Client: I have an antibody Fv and its target, an SDR family oxidoreductase from Bacillaceae, possibly just one domain of the protein.

Target: MRVLVVGASGNVGTFVTKNLLKMGEQVVAAGTNVKRLQDMFVEKVDPVFFDLSKKETFNAALEEIDRVILMRPPHLG

Starting design: VH: QVKLVQSGAEVKKPGASVKVSCKASGYNFLSDYIAWVRQAPGQGLEWIGEIRPKKGKTNYAQKFQGRATMTADTSTSTVYMELSSLRSEDTAVYYCARRDFNGVRLTVWGQGTTVTVSS VL: DIQMTQSPSSLSASVGDRVTITCQASQDIDDYLNWYQQKPGKAPKLLIYYADILQSGVPSRFSGSGSGTDYTFTISSLQPEDIATYYCQQFSRLPYTFGGGTKVEIK

The two are predicted to dock like this:
């Protein structure tokens, strides 16, 4: 199953991503800093650029996705 | 049902190249990595590199950078590993293995291909 | 590269004994560590991944533990079919290096 994790580089997103990998899921790690996602997870996820304010990023990020997990951005109190 | 079948044994002279194939079946060939690992006689396992057939992304151990070349043929679900400028210390069994569950583990291995480099 | 120092290089034990093998990484690998079993003439077989998760179909006498740089593989009660060489492998950073192996024999 392919799971899109939005906010994967945050504290909760990192924990969620690692648990999904332990369960054997394929993870697409989505966020605005693709290099940080690559550095954090080193070839264990598919990192993708995704910005909730930019609809043009949605199609590529959602390609072949079965589930979406959306972490609330920290700046949205 | 997931299966990796490798090409047969090779005998080469120093300076030559060898190309080993690994045919995959029973899973999504495009999205998973195929890793290559070798084992010299009486010695341990050595990671060479990996390829993800989707877009042909490769990663090589520095020791093999410039000598190893991995390619994928998506129409036949086959990965190739070519090692050039062979030396006697390249004598080993070469394994391909599937990186399963987003690449955190090597769960399915090919049967191995013996490459002998003799001068 | 991350160096994986595995000990001991070989051991001999009786059926029923508890067997312990260790791997030490040259830097923190955040539990990205797998254990493999290789019987003579065969390809390796994954036993444990992410330091302590047992692969499906693997007997419960095999276990793993540890964190950071220090990891342990245990066979709680050695069986004759466990004669093999055991390897750790880190998946924290490329290249995904193996330990040197531990040959386990029955005395």
């Amino acid at each position: 199953m392919r799971v899109l994790v939005v906010g994967a580089s945050g504290n909760v997103g990192t924990f969620v991503t690692k648990n999904l990998l332990k369960m054997g899921e394929q993870v697409v790690a989505a966020g605005t800093n693709v290099k940080r996602l690559q550095d954090m997870f080193v070839e264990k996820v598919d990192p993708v650029f995704f910005d909730l304010s930019k609809k043009e990023t949605f199609n590529a990020a959602l390609e072949e996705i079965d589930r979406v997990i959306l972490m609330r951005p920290p700046h949205l109190g | 049902q997931v299966k990796l079948v490798q090409s047969g044994a090779e005998v080469k002279k120093p300076g030559a190249s060898v190309k080993v194939s690994c045919k995959a079946s029973g899973y999504n060939f495009l999205s998973d990595y195929i890793a290559w690992v070798r084992q010299a006689p009486g010695q341990g396992l050595e990671w060479i590199g990996e390829i993800r057939p989707k877009k042909g992304k490769t990663n090589y151990a520095q020791k093999f950078q410039g000598r190893a070349t991995m390619t994928a043929d998506t129409s036949t679900s086959t990965v190739y590993m070519e090692l050039s400028s062979l030396r006697s210390e390249d004598t080993a069994v070469y394994y391909c293995a599937r990186r399963d569950f987003n690449g955190v583990r090597l769960t399915v291995w090919g049967q191995g291909t013996t490459v002998t480099v003799s001068s | 590269d991350i160096q994986m120092t595995q000990s001991p290089s070989s051991l001999s034990a009786s059926v029923g004994d508890r067997v312990t093998i260790t791997c030490q990484a040259s830097q923190d690998i955040d539990d990205y560590l797998n254990w493999y079993q290789q019987k003579p003439g065969k390809a390796p077989k994954l036993l444990i991944y992410y330091a302590d998760i047992l692969q499906s179909g693997v007997p419960s006498r095999f276990s793993g533990s540890g964190s950071g740089t220090d990891y342990t593989f245990t066979i709680s009660s050695l069986q004759p079919e466990d004669i093999a060489t055991y390897y750790c492998q880190q998946f924290s950073r490329l290249p995904y290096t193996f330990g040197g192996g531990t040959k386990v024999e029955i005395k």

How does the Fv sit on it?

Consultant: It has no reliably predicted binding position. All structures and outcomes here are model predictions, so experiments could show something different. Numbering runs sequentially along each chain, and residues without a VH or VL label belong to the target. Each trial is compared with the reference, the best design so far.

Client: What happens with VH Asn102→Ser and VL Tyr96→Phe?

Consultant: The pair is predicted to be beneficial and gives the Fv a defined pose. VH Ser102, in CDR-H3, hydrogen-bonds to the backbone of target Gly24 and lies against Gly24 and Glu25. VL Phe96, in CDR-L3, rests on Val42, a nonpolar partner that may suit a ring without a hydroxyl. Both substitutions enter the reference, though their contributions cannot be separated.

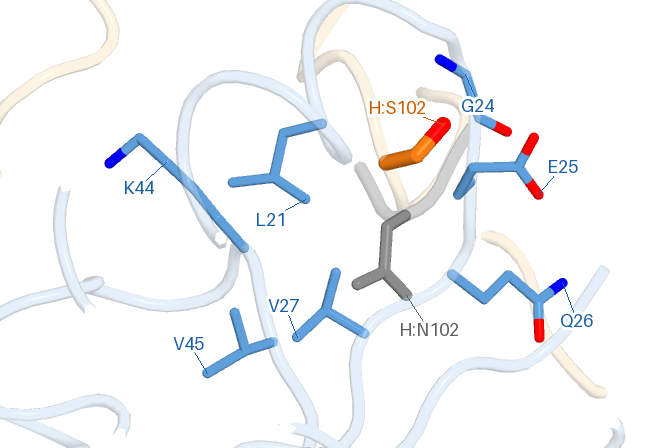
VH Asn102→Ser near target Gly24 and Glu25, with the old side chain gray, the new one orange and target residues blue. Here and below, any dashes link polar atoms that lie close in one sampled model; the text counts only contacts that most of the models share.

Client: And VL Asp30→Ile with VL Asp31→Thr, in CDR-L1?

Consultant: That variant is expected to be a much weaker binder. In the reference, VL Asp30 forms a salt bridge with target Lys18 and hydrogen-bonds to it through its own backbone, while VL Asp31 only grazes that lysine. Without the acids, no pose is well supported. Losing the charge pairing is a plausible cause, so the reference keeps both.

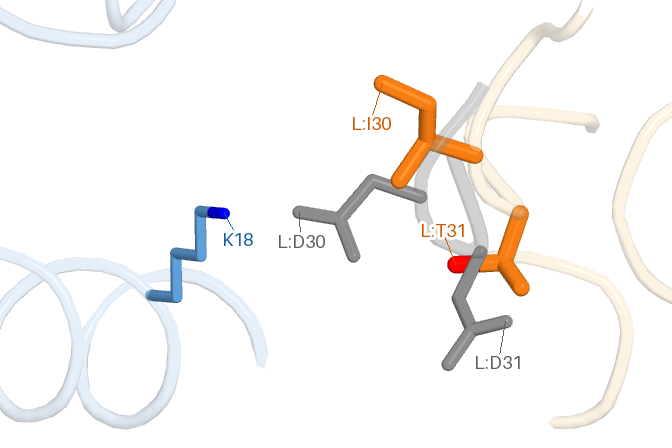
VL Asp30→Ile and VL Asp31→Thr with target Lys18.

Client: How about VH Gly56→Arg with VH Ser102→Asn?

Consultant: These are predicted to be neutral and are not kept. VH position 56, in CDR-H2, has no lasting contact with either residue. VH Asn102 keeps the serine's contacts and also bonds to the backbone of target Glu25, while VL Arg93 stops leaning on Val42. Since restoring asparagine costs nothing evident, VL Phe96 may explain the earlier gain, although VH Arg56 clouds that comparison.

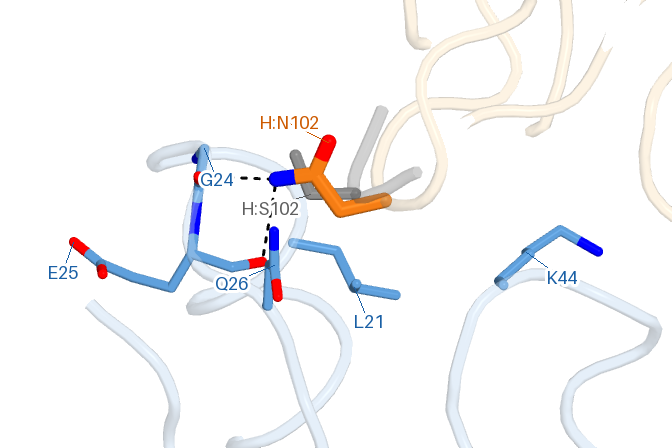
VH Ser102→Asn beside target Gly24 and Glu25.

Client: What about VH Ser102→Asp with VL Tyr50→Asp?

Consultant: They are expected to hurt badly. The reference has VL Tyr50, in CDR-L2, lying against target Leu21 and Lys22, and VH Ser102 at the Gly24–Glu25 loop. The variant has no dependable pose. Aspartate offers little nonpolar surface in place of the ring, and an acid near Glu25 could be repelled, so either substitution might be responsible.

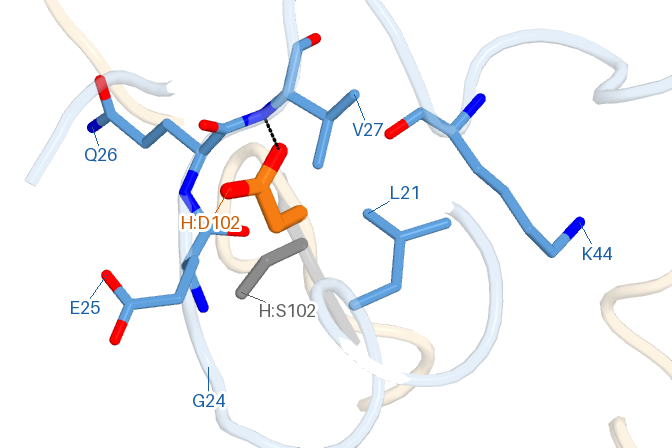
VH Ser102→Asp near target Gly24, Glu25 and Gln26.

Client: Suppose we take VH Arg99→Phe and VL Ile53→Leu.

Consultant: In silico, that performs about as well as the reference, which stays. VH Arg99, in CDR-H3, hydrogen-bonds to the backbone of target Glu43, whereas phenylalanine merely brushes that residue. VL Leu53, in CDR-L2, sits against Lys22 as isoleucine does. VL Arg93 loses its contact with Val42, but VH Tyr33 and VL Phe96 now press on Glu43, and VH Ser102 on Gln26. The new packing may offset the losses.

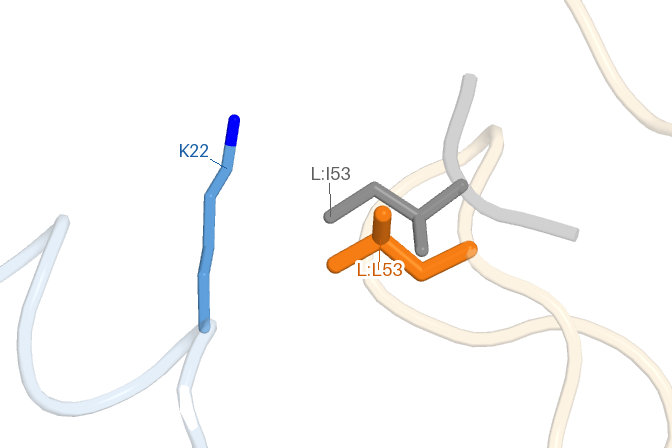
VL Ile53→Leu next to target Lys22.

Client: And VH Arg99→Lys with VH Phe101→Leu?

Consultant: This is a poorer predicted binder, so neither is adopted. VH Lys99 keeps the charge but loses the bond to the target's Glu43 backbone. VH Phe101, in CDR-H3, covers Gln26, Lys44, Val45 and Asp46, while leucine here only skims Leu21, Glu43 and Lys44. VL Phe96 gains contact with Glu43, but VL Arg93 loses its bond to the Asp39 backbone. The combined loosening may explain the drop, without implicating either substitution alone.

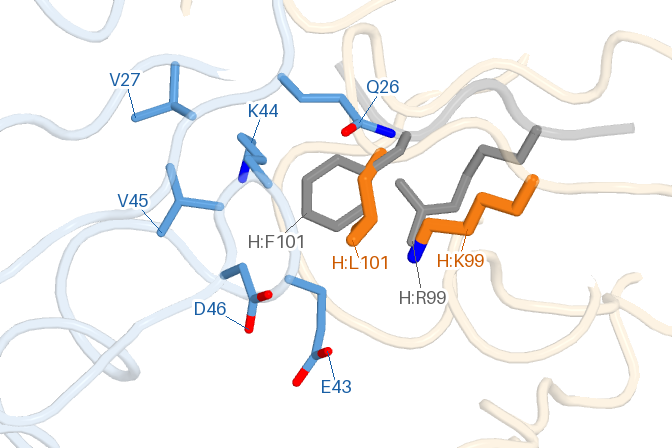
VH Phe101→Leu and VH Arg99→Lys with target Gln26 and Glu43 through Asp46.

Client: What do VH Arg99→Tyr and VL Asp31→Glu do?

Consultant: Their predicted effect is neutral, and the reference stands. The pose shifts, however: VH Tyr99 gives up the Glu43 bond and just reaches target Lys44, and VL Glu31 has no persistent contact. VH Tyr33 trades its hydrogen bond to Glu43 for packing on Lys44. VH Glu50 leaves the like-charged Glu43 for a salt bridge with Lys44. VH Arg52 loses its salt bridge with Asp46, while VH Lys54 gains one with Glu64. These exchanges seem to balance.

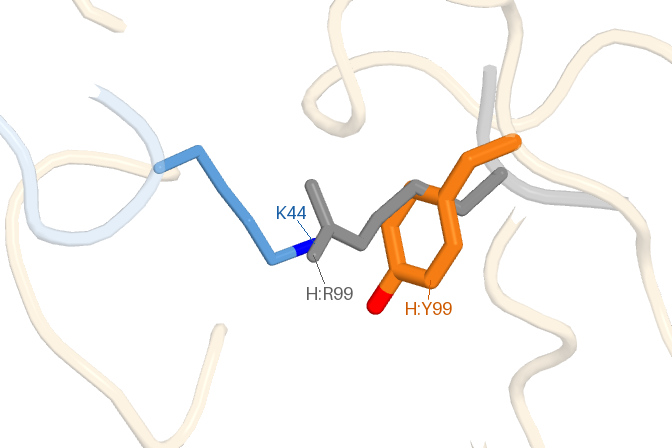
VH Arg99→Tyr near target Lys44, with the old binder laid onto the new pose.

Client: And VL Asp31→Glu paired with VH Ser31→Gly?

Consultant: Again, little change in binding is expected, and neither is retained. VH position 31, in CDR-H1, makes no stable contact before or after. The longer VL Glu31 now forms salt bridges with target Lys18 and Lys22. Exposed charge pairs often yield little because water solvates them well, which may apply here.

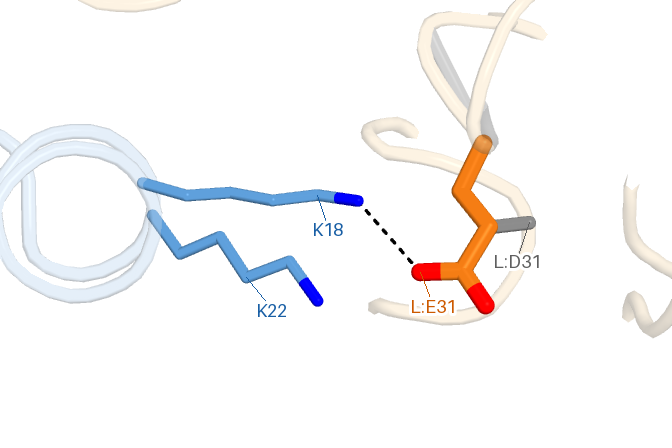
VL Asp31→Glu with target Lys18 and Lys22.

Client: How does VH Ser102→Tyr fare with VL Asp30→Ile?

Consultant: It underperforms severely in silico. No convincing pose remains to replace the contacts of VH Ser102 with target Gly24 and Glu25, or of VL Asp30 with Lys18. Tyrosine may be too bulky for that loop. Still, both variants carrying VL Ile30 fall sharply, which points toward the missing salt bridge without isolating it.

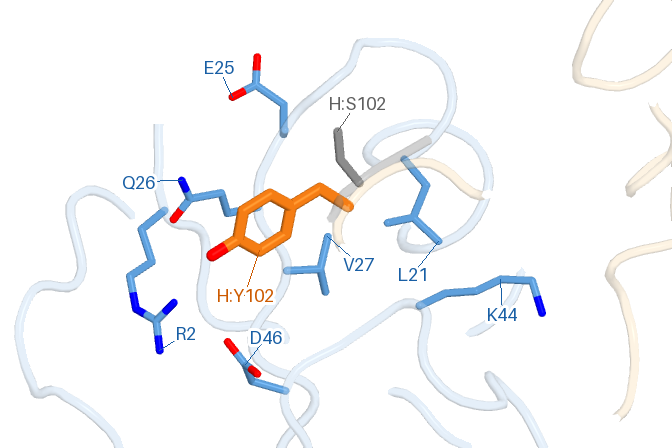
VH Ser102→Tyr among target Leu21, Glu25, Gln26 and Lys44.

Client: What about VL Asp31→Tyr and VL Phe96→Leu?

Consultant: Together they are predicted to be deleterious, and the reference is unchanged. VL Asp31 has only a glancing contact with target Lys18 to lose, while VL Phe96 rests on Val42. The variant's placement is uncertain. Leucine may fill the space by Val42 less well, or tyrosine may crowd CDR-L1, but the contacts cannot tell us which.

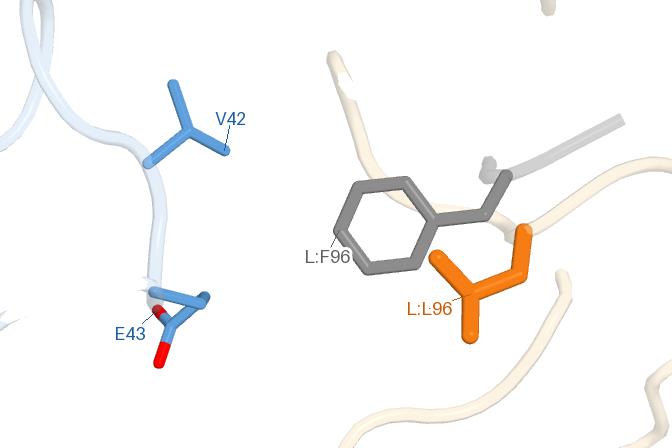
VL Phe96→Leu near target Val42 and Glu43.

Client: And VL Asp31→Thr with VL Tyr32→Ala?

Consultant: Expect a weaker binder than the reference. VL Tyr32, in CDR-L1, lies along target Lys44, and neither new residue maintains a contact. Hydrogen bonds also disappear from the VL Asp30 backbone to Lys18, from the VL Ser92 backbone to Lys44, and from VL Arg93 to the Asp39 backbone. A ring suits lysine's long hydrocarbon stem, and this one may also steady neighboring loops.

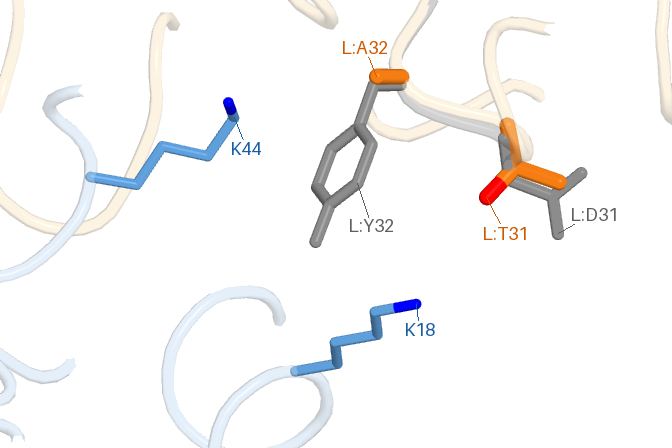
VL Tyr32→Ala and VL Asp31→Thr with target Lys18 and Lys44.

Client: What follows from VH Val104→Asn and VL Arg93→Ser?

Consultant: The prediction is neutral, so they are left out. VH Val104, in CDR-H3, touches target Lys44, whereas asparagine holds no contact. VL Arg93, in CDR-L3, bonds to the Asp39 backbone and leans on Val42, which serine scarcely reaches. Those contacts appear dispensable in this setting.

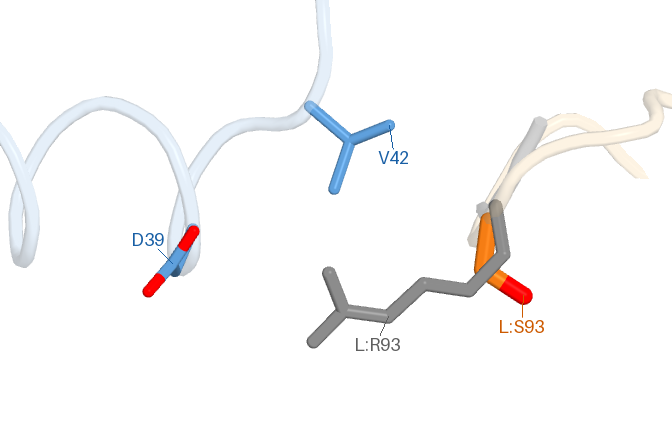
VL Arg93→Ser near target Asp39 and Val42.

Client: How about VH Arg99→Asn with VL Tyr50→Asp?

Consultant: That is a far poorer predicted binder. The bond from VH Arg99 to target Glu43 and the packing of VL Tyr50 on Leu21 and Lys22 give way to an unresolved pose. Other variants tolerate losing that arginine, so suspicion falls more on VL Asp50.

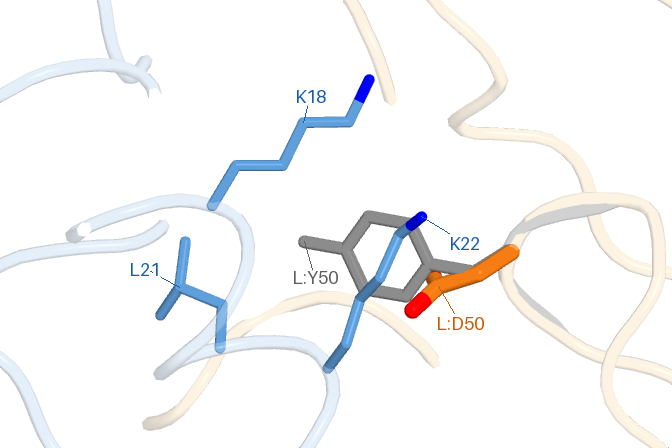
VL Tyr50→Asp with target Lys18, Leu21 and Lys22, the variant laid onto the earlier design's pose.

Client: And VH Ser31→Phe with VL Tyr50→Asp?

Consultant: This pair is predicted to be strongly deleterious too, and it has no trustworthy pose. VH Ser31 has no regular target contact to lose, which again suggests that the ring over Leu21 and Lys22 matters, although the added phenylalanine could interfere in its own right.

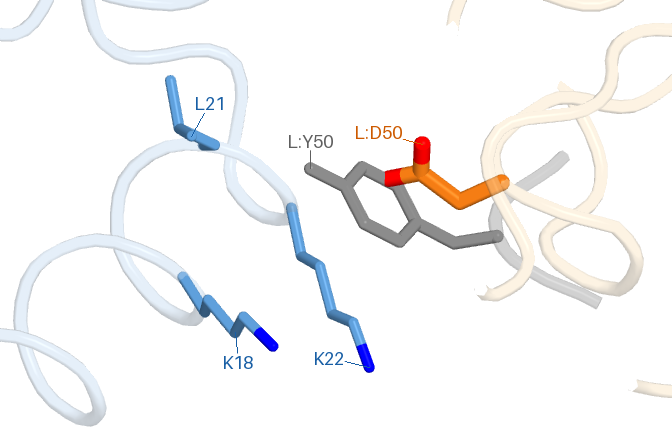
VL Tyr50→Asp beside target Lys18, Leu21 and Lys22.

Client: What if VL Tyr50→Asp comes with VH Arg99→Lys?

Consultant: It underperforms by a wide margin in silico, and the reference holds. The Fv again lacks a settled position, so neither the Glu43 bond nor the packing on Leu21 and Lys22 can be traced. VL Asp50 fares badly with every partner. Although target lysines are nearby, negative charge apparently cannot replace the ring's broad surface.

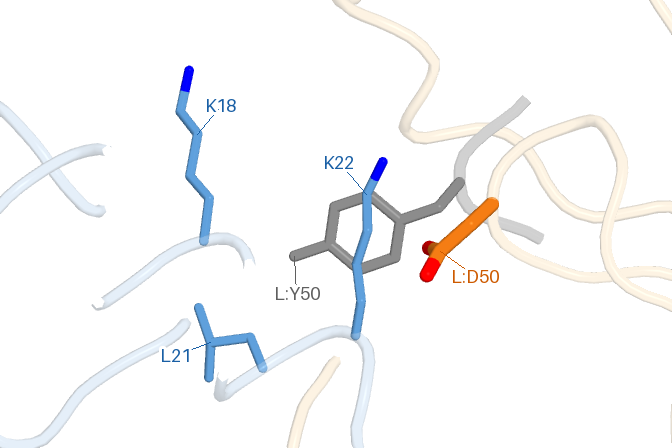
VL Tyr50→Asp and the target's Lys18, Leu21 and Lys22.

Client: What do VH Leu106→Met and VL Ser92→Asp give?

Consultant: They are expected to help, and both join the reference. VH position 106, in CDR-H3, has no sustained target contact either way. VL Asp92, in CDR-L3, keeps the backbone hydrogen bond that serine makes to target Lys44, while VL Phe96 loses contact with Val42. These contacts do not explain the gain. An acid near Lys44 could be favorable, though no salt bridge appears, or methionine could support the loop from within.

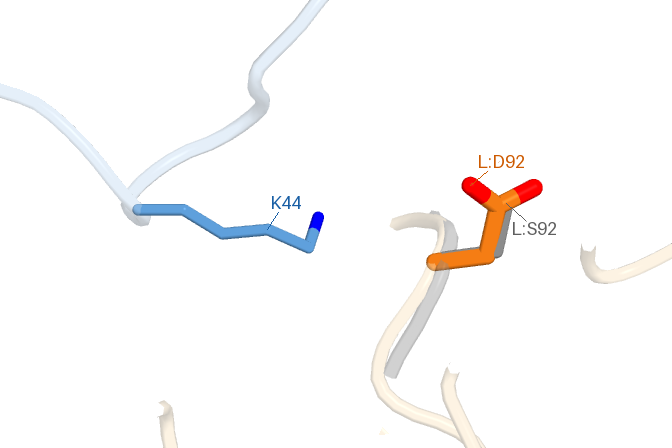
VL Ser92→Asp beside target Lys44.

Client: And VH Phe101→Leu with VL Tyr49→Lys?

Consultant: This outperforms the updated reference in silico, and both are carried forward. VH Leu101 fits against target Lys44 and Val45, giving up phenylalanine's reach to Gln26 and Asp46. VL position 49, in the framework, only brushes Lys22 as either tyrosine or lysine, and VL Phe96 regains Val42. The same leucine makes only faint contacts in the poorer variant with VH Lys99, so its fit seems to depend on its surroundings. Neither substitution can take sole credit.

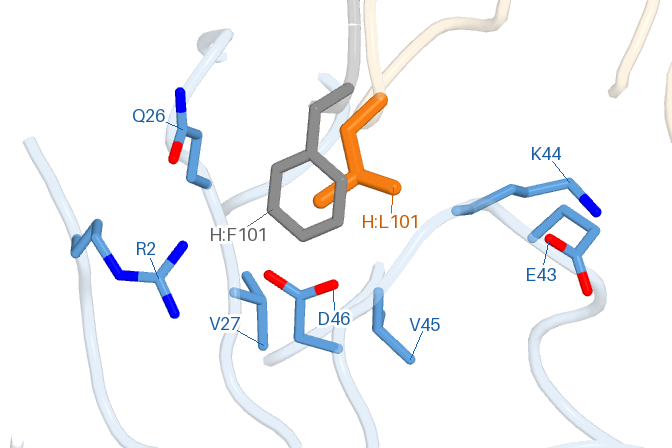
VH Phe101→Leu near target Gln26, Lys44, Val45 and Asp46.

Client: Which design comes out best overall?

Consultant: That one, combining VH Leu101, Ser102 and Met106 with VL Lys49, Asp92 and Phe96. It is expected to be a much stronger binder than the start, with moderate confidence in its interface.

Final design: VH: QVKLVQSGAEVKKPGASVKVSCKASGYNFLSDYIAWVRQAPGQGLEWIGEIRPKKGKTNYAQKFQGRATMTADTSTSTVYMELSSLRSEDTAVYYCARRDLSGVRMTVWGQGTTVTVSS VL: DIQMTQSPSSLSASVGDRVTITCQASQDIDDYLNWYQQKPGKAPKLLIKYADILQSGVPSRFSGSGSGTDYTFTISSLQPEDIATYYCQQFDRLPFTFGGGTKVEIK

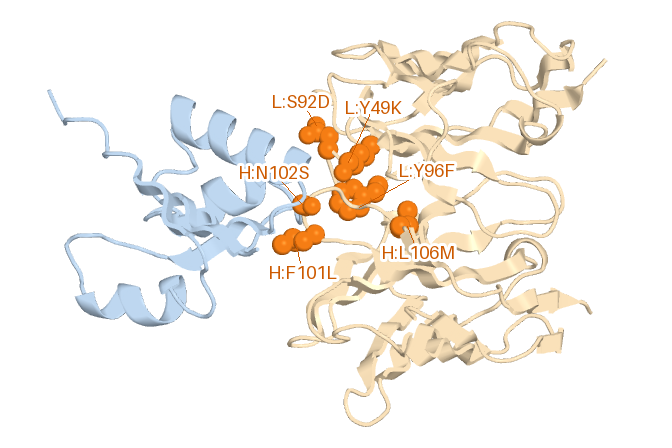
The whole final complex, with the target pale blue, the binder pale orange and side chains that differ from the start as orange spheres.

Client: So what does this target want from a binder?

Consultant: On the target helix bearing Lys18, Leu21 and Lys22, the predictions favor an acid at VL 30 for Lys18, an aromatic ring at VL 50 over Leu21 and Lys22, and an aliphatic side chain at VL 53. A small, uncharged polar residue suits VH 102, which ends up against Leu21.

Along the target loop from Val42 to Val45, they favor nonpolar packing from VL Tyr32, Phe91, Leu94 and Phe96 and from VH Leu101, with the backbones of VL 91 and 92 bonding to Lys44. Polar and basic groups serve the target's acids: VH Tyr33, Lys57 and Asn59 engage Glu43, VH Arg99 bonds to its backbone, and VH Arg52 pairs with Asp46. VH Glu50 remains close to the like-charged Glu43. VH 99, VH 104 and VL 93 tolerate some replacements.

Above all, the predictions argue against aspartate at VL 50 and isoleucine at VL 30. They also discourage shrinking the rings at VL 32 and 96, or putting an acid or a bulky ring at VH 102. Each of these warnings rests on paired substitutions, so those seen repeatedly deserve the most weight.